The nanobody covered a surface formed mostly by strands and loops on the HTH LytTR-type domain of the sensory transduction protein LytT from Oceanobacillus iheyensis. This surface presented exposed aromatic side chains alongside polar and charged ones.

Target sequence: LVVNLDEKMMVIDPNQIGFAAREGRTVKIHFISNEVIETKMNLKELEEKLSGFPFYRPHRSYLVNMDCIKEITPWFNGAYNLVIKDLAESTIPVSRTAAKGLFDALQG

Starting nanobody sequence: QLQLVESGGGLVQAGGSLRLSCTASGSIMWMGWFRQGPGKEREFVAVIDWDDGDTYYVDSVKGRFTISRDNAKNTLYLQMNSLKSEDTAVYYCAAIELYRSNFDYWGKGTRVTVSS

Co-folded model of the target and the binder:
């Protein structure tokens, strides 16, 4: 995966990505090391470029590497939280509507 | 790093309405309202996913209270209608920081008193 930064292109191993998040107007790629880079791609474009890897959209603002999920815990009224296998143990929301698809993907 | 400032509390007669506001500084995953009545433990009232706007309420306020937010003003609201004496409490604004799971940030609270 190649990502444009302001003054360089960066070659990324998708297995090192824990999750990506839309933060305001930009998308940030969070590595399992907790390093962060910013991309001009939106989450849909990023998801498409990562189509060969087990990434999932648990929420409209997040894209998660399912191989990096440490635990899934219940949240309010049919929603859930994901804990990522990164150094910070980042927590990512799973919307009510995305939960079934997540569990189906993890079973399959 | 997150700072929360509530306003809008006061004295209101039963059946009346009141609107609480909370202005936040910082990056938010969730915000919500909690309340603590006299001699009681603090309880959940309502929470909102800051980004997608999904809302969740305690059953006792469903249909009467509406949580909302204005992302441009970084402000959380609670519209309280059909108020009852049992709604009397100090209401707290609370937030979960991005990529965290705990409500670690709390306002000082604003008092709501429902009379008669």
């Amino acid at each position: 995966l190649v990502v444009n930064l302001d003054e360089k292109m960066m070659v990324i191993d998708p297995n090192q990505i824990g999750f990506a998040a839309r933060e305001g107007r930009t998308v940030k790629i969070h590595f399992i090391s907790n390093e962060v880079i910013e991309t001009k791609m939106n989450l849909k474009e990023l998801e498409e470029k990562l189509s060969g890897f087990p990434f999932y959209r648990p929420h409209r603002s997040y894209l998660v590497n399912m191989d990096c999920i440490k635990e899934i815990t219940p949240w309010f009224n049919g929603a859930y939280n994901l804990v990522i296998k990164d150094l910070a143990e980042s927590t990512i929301p799973v919307s009510r509507t995305a939960a079934k698809g997540l569990f189906d993907a993890l079973q399959g | 790093q997150l700072q929360l400032v509530e306003s809008g509390g006061g004295l209101v007669q039963a059946g009346g309405s009141l609107r609480l506001s909370c202005t936040a500084s910082g990056s938010i995953m969730w915000m919500g309202w909690f309340r603590q009545g006299p001699g009681k433990e603090r309880e959940f009232v309502a929470v909102i996913d800051w980004d997608d706007g999904d809302t969740y309420y305690v059953d006792s306020v469903k249909g009467r209270f509406t949580i909302s937010r204005d992302n441009a003003k970084n402000t959380l609201y609670l519209q309280m209608n059909s108020l009852k004496s049992e709604d009397t409490a100090v209401y707290y604004c609370a937030a979960i920081e991005l990529y965290r799971s705990n409500f670690d940030y709390w306002g000082k609270g604003t008092r709501v008193t429902v009379s008669s």

Nothing was measured in the laboratory: the structures were predicted, and each effect was judged from the computed interface. Residues were numbered sequentially along each chain, without an antibody numbering scheme. Each variant was built on the best design so far, called the template, and compared with it.

D52L scored slightly below the starting design, which remained the template. Binder D52 had formed a hydrogen bond with target H59 and rested against both H59 and R60 in a target loop. Leucine kept the packing, but its side chain could not accept the hydrogen bond, which may account for the small penalty. Elsewhere, the changes included a new salt bridge from binder D51 to target R22 and the loss of contact between binder Y56 and target R96.

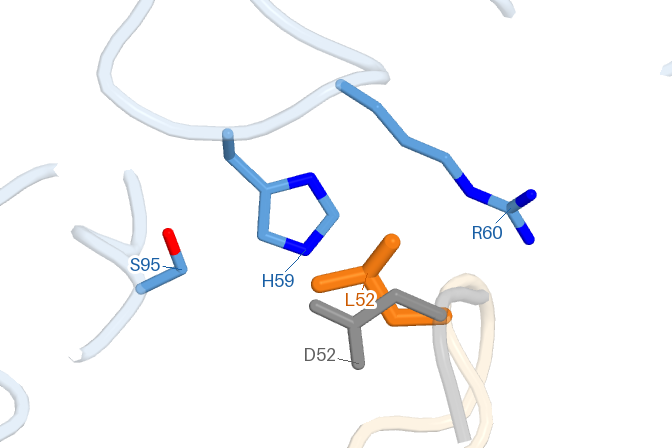
Close-up of D52L, with the old side chain in gray, the new one in orange and target H59, R60 and S95 in blue. Throughout, dashed lines are the polar contacts of just the one model drawn; only those that persist from model to model count as bonds in the text.

I96Y was predicted to diminish binding greatly and was discarded. Binder I96 had lain against target W75, whereas the tyrosine variant could not be placed on the target with confidence. The large phenol ring may have been too bulky for the space beside the tryptophan, although there was no reliable structure to confirm this.

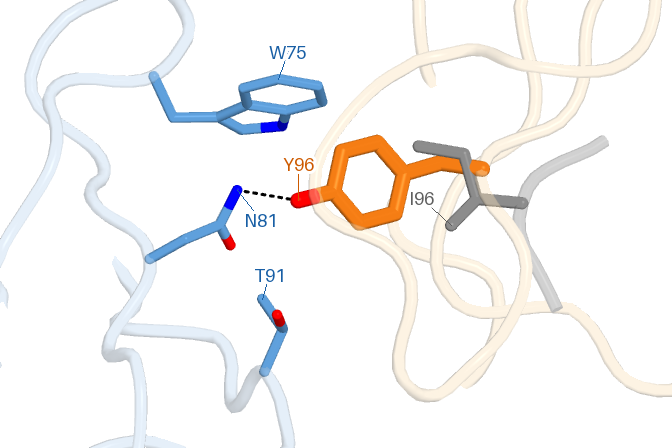
The I96Y edit beside target W75, N81 and T91.

W30H raised predicted affinity and was carried forward. Like the tryptophan it replaced, histidine at binder position 30 packed against target W75, so a smaller, more polar ring was enough to keep the contact. Binder D54 also gained a salt bridge to the helical target residue R96, which no longer touched binder Y56, and binder Y99 reached target S90. The benefit may therefore have come from a small adjustment across the interface.

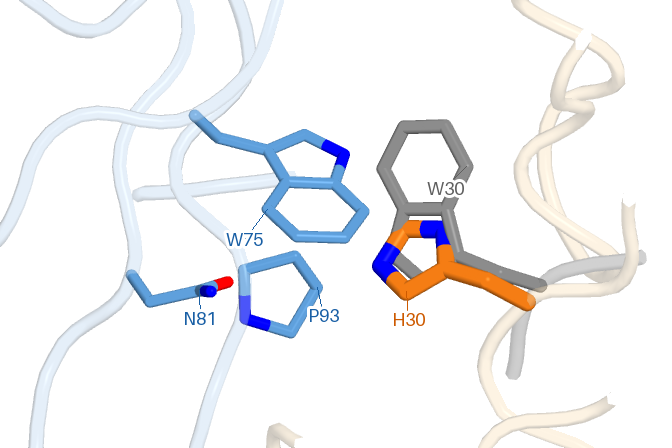
The W30H edit with target W75, N81 and P93.

With Y99G, predicted affinity fell sharply, and the tyrosine was retained. Binder Y99 had nestled among target F19, A21, H30, Y62, S90 and I92, hydrogen-bonded to target E23 and paired its backbone with that of target T91. The glycine variant yielded no dependable binding arrangement. Removing the ring and its hydroxyl probably emptied a central anchoring site, and glycine may also have loosened the binder loop.

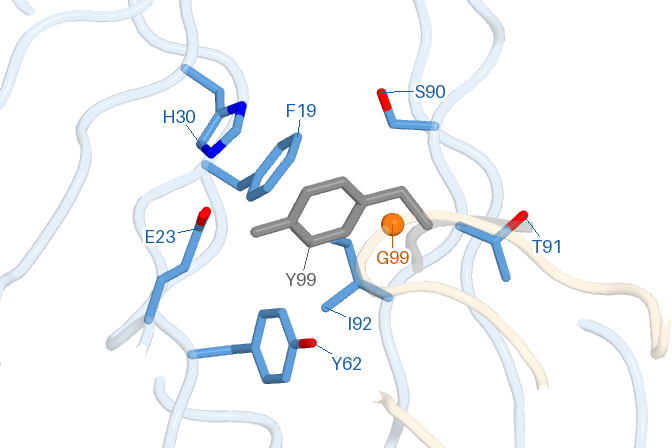
The Y99G edit among target F19, E23, H30, Y62, S90, T91 and I92.

S101N scored about level with the template and was not adopted. Serine and asparagine, both small and polar, each lay against target T91. Binder Y99 lost its contacts with target S90 and I92 at no evident cost, suggesting that these were peripheral to its role.

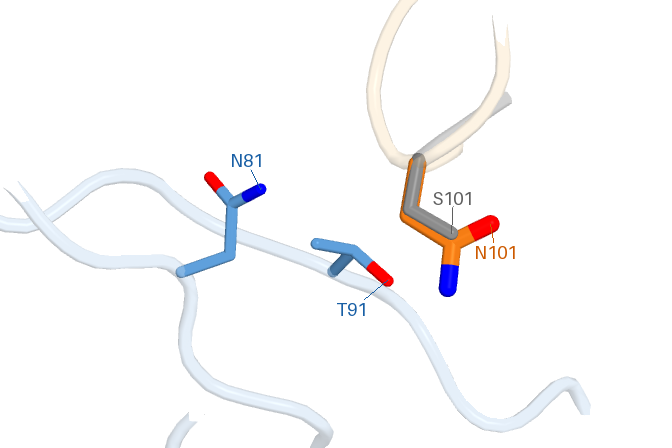
The S101N edit next to target N81 and T91.

M29R was predicted to boost binding and joined W30H in the template. Methionine had rested on target P93. Arginine preserved that contact and added a hydrogen bond to target N81, plausibly because it combines a long aliphatic stem with a tip rich in hydrogen-bond donors. That gain apparently outweighed the loss of packing between binder H30 and target W75, and between binder D52 and target H59.

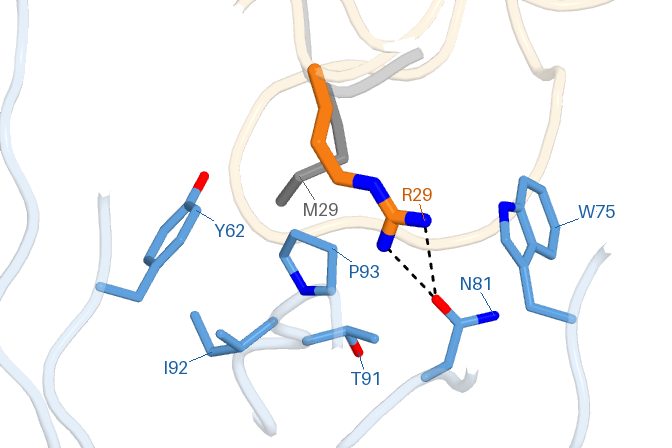
The M29R edit with target Y62, W75, N81 and P93 among the surrounding residues.

L98P scored above the template and was kept. Binder L98 had only grazed target Y62, and proline made no persistent contact with the target, so direct contacts did not explain the gain. Proline restricts the backbone and may have steadied the loop that carries binder Y99. The packing of binder H30 on target W75 and of binder D52 on target H59 returned, while binder D51 gave up its salt bridges to target R22 and R60 and its contact with target H59.

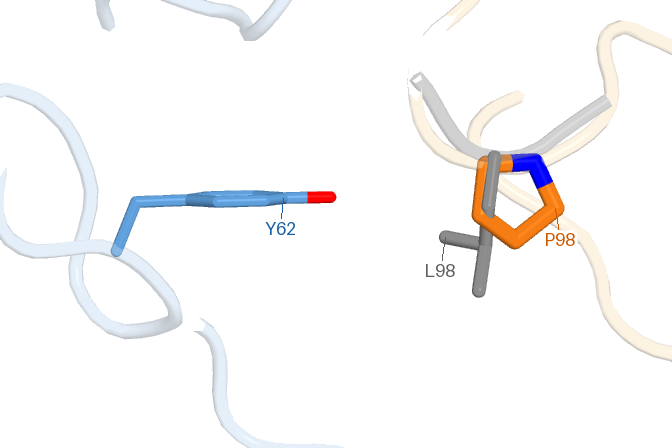
The L98P edit near target Y62.

D52L, now made on the W30H/M29R/L98P template, lowered predicted affinity and was set aside. Leucine again lay against target H59 and R60 without the hydrogen bond to H59. The salt bridge from binder D54 to target R96 and a hydrogen bond from binder Y99 to target H30 also disappeared, although binder H30 gained one to target W75. A penalty in both backgrounds suggested that this polar, basic target loop was better matched by aspartate than by a hydrocarbon of similar shape.

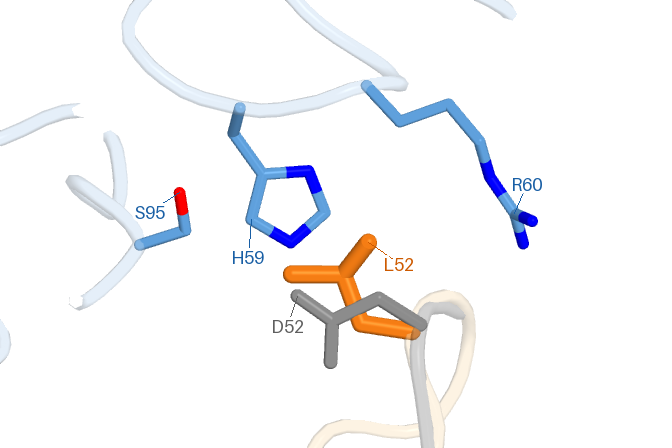
The D52L edit beside target H59, R60 and S95.

R29I scored far below the template, so arginine stayed. Isoleucine still touched target P93 but lost the hydrogen bond to target N81, and binder Y99 lost its hydrogen bond to target H30. Methionine had also lacked the N81 bond, so its absence may not explain the whole drop. The short, branched shape of isoleucine may have been a further handicap.

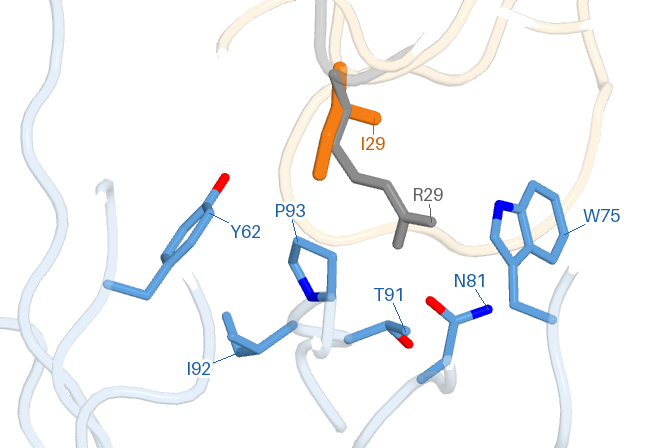
The R29I edit facing target Y62, W75, N81, T91, I92 and P93.

Y56F left predicted affinity essentially unchanged, and the template kept its tyrosine. Phenylalanine lay against target F76 and N77 just as tyrosine had, which suggested that the hydroxyl contributed little. Elsewhere, binder R100 gained a backbone hydrogen bond with target T91, while binder D51 lost one involving target R60.

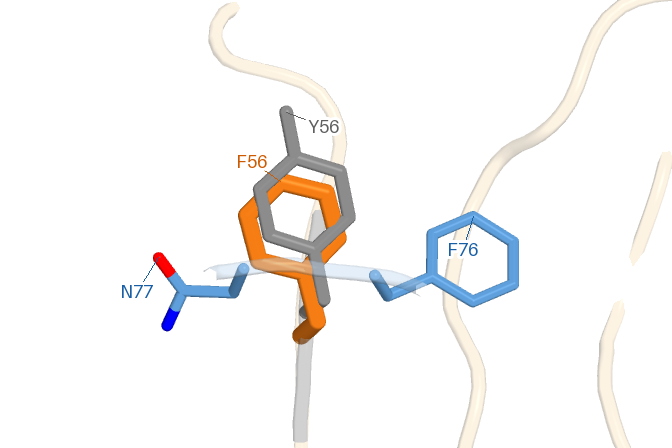
The Y56F edit with target F76 and N77.

Y56S scored about the same as the template and was not carried forward. Serine held the contact with target F76 but no longer reached N77. Hydrogen bonds appeared from binder T55 to target R96 and from binder H30 to target W75, while those from binder Y99 to target E23 and H30 were lost. Either the ring at binder position 56 mattered little, or adjustments elsewhere made up for its removal.

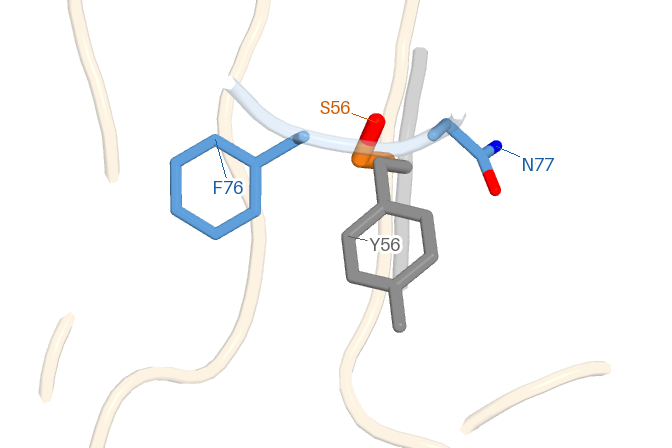
The Y56S edit with target F76 and N77.

R29Q was predicted to diminish binding and was rejected. Glutamine remained against target P93, but hydrogen-bonded to target Y62 in place of N81. Binder D51 also lost its backbone hydrogen bond to target R60, and binder Y99 its contact with target A21. Since methionine, isoleucine and glutamine all touched P93 and all scored below arginine, the advantage probably lay in arginine's reach to N81, its charge, or both.

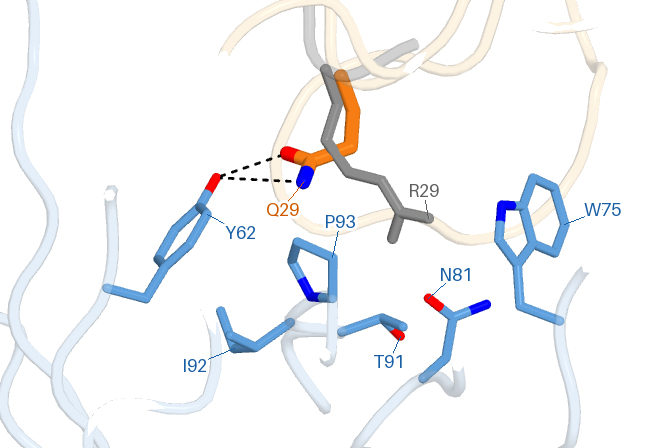
The R29Q edit amid target Y62, W75, N81, T91, I92 and P93.

Predicted affinity fell with F103M, and the template was left as it was. Binder F103 had packed against target W75, whereas methionine found no lasting partner on the target. Binder H30 also lost its packing on W75, and binder Y99 its hydrogen bond to target H30. A flat, rigid ring seemed to support the cluster around the target tryptophan in a way that a flexible chain did not.

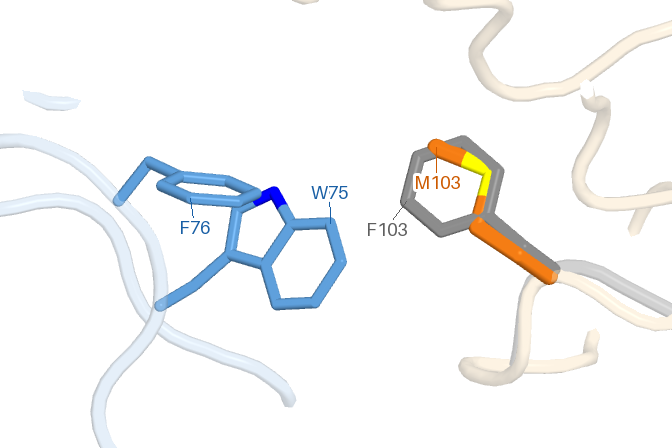
The F103M edit near target W75 and F76.

I96V scored slightly above the template and was accepted. Valine, shorter by a methyl group, kept the contact with target W75. Binder H30 gained a hydrogen bond to that tryptophan, and binder F103 extended its packing to target F76. Together with the large penalty for tyrosine, this suggested that space at binder position 96 was limited and that a compact side chain let its neighbors settle a little closer.

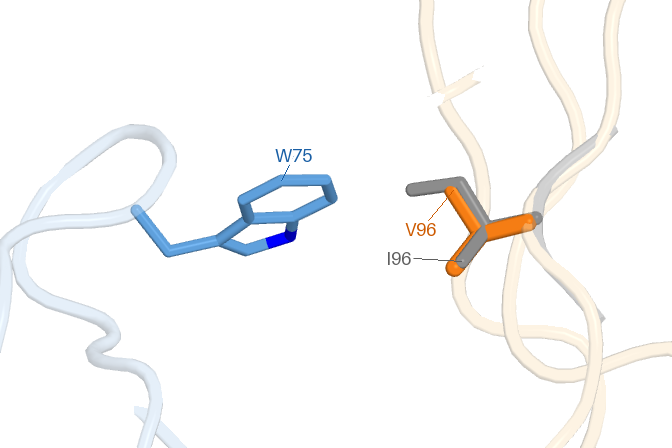
The I96V edit against target W75.

The best design overall was W30H/M29R/L98P/I96V. It scored far above the starting nanobody, and its interface was predicted with confidence.

Final nanobody sequence: QLQLVESGGGLVQAGGSLRLSCTASGSIRHMGWFRQGPGKEREFVAVIDWDDGDTYYVDSVKGRFTISRDNAKNTLYLQMNSLKSEDTAVYYCAAVEPYRSNFDYWGKGTRVTVSS

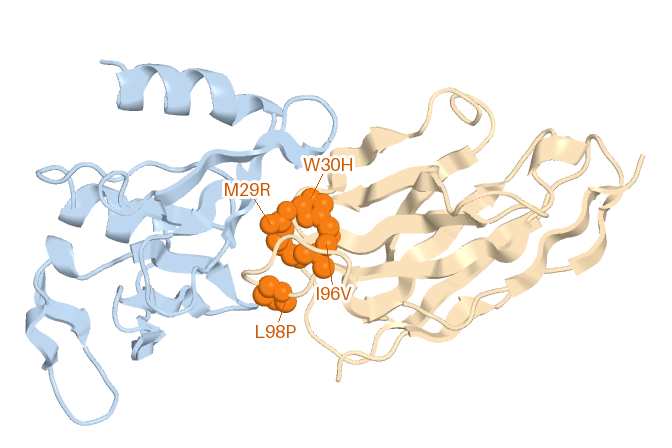
The whole final complex, with the target in pale blue, the binder in pale orange and the side chains that differ from the start as orange spheres.

Taken together, the predictions favored a binder that engaged both aromatic patches on this target. At one, binder Y99 sat among target F19, A21, H30 and Y62 and hydrogen-bonded to target E23, with proline preferred just before it and the loop backbone paired with target T91. At the other, around target W75 and F76, the favored binder residues were histidine at 30, a small aliphatic side chain at 96 and an aromatic ring at 103. Binder F44 and V47 also lay against target F76 but were never varied.

Around these patches, the predictions favored arginine at binder position 29, spanning target P93 and N81, and aspartate at binder position 52, hydrogen-bonded to target H59. Binder positions 56 and 101 tolerated the edits tried. For predicted binding, the binder changes most to be avoided were stripping the side chain from 99, placing a bulky ring at 96 and putting isoleucine at 29, followed by glutamine at 29, methionine at 103 and leucine at 52.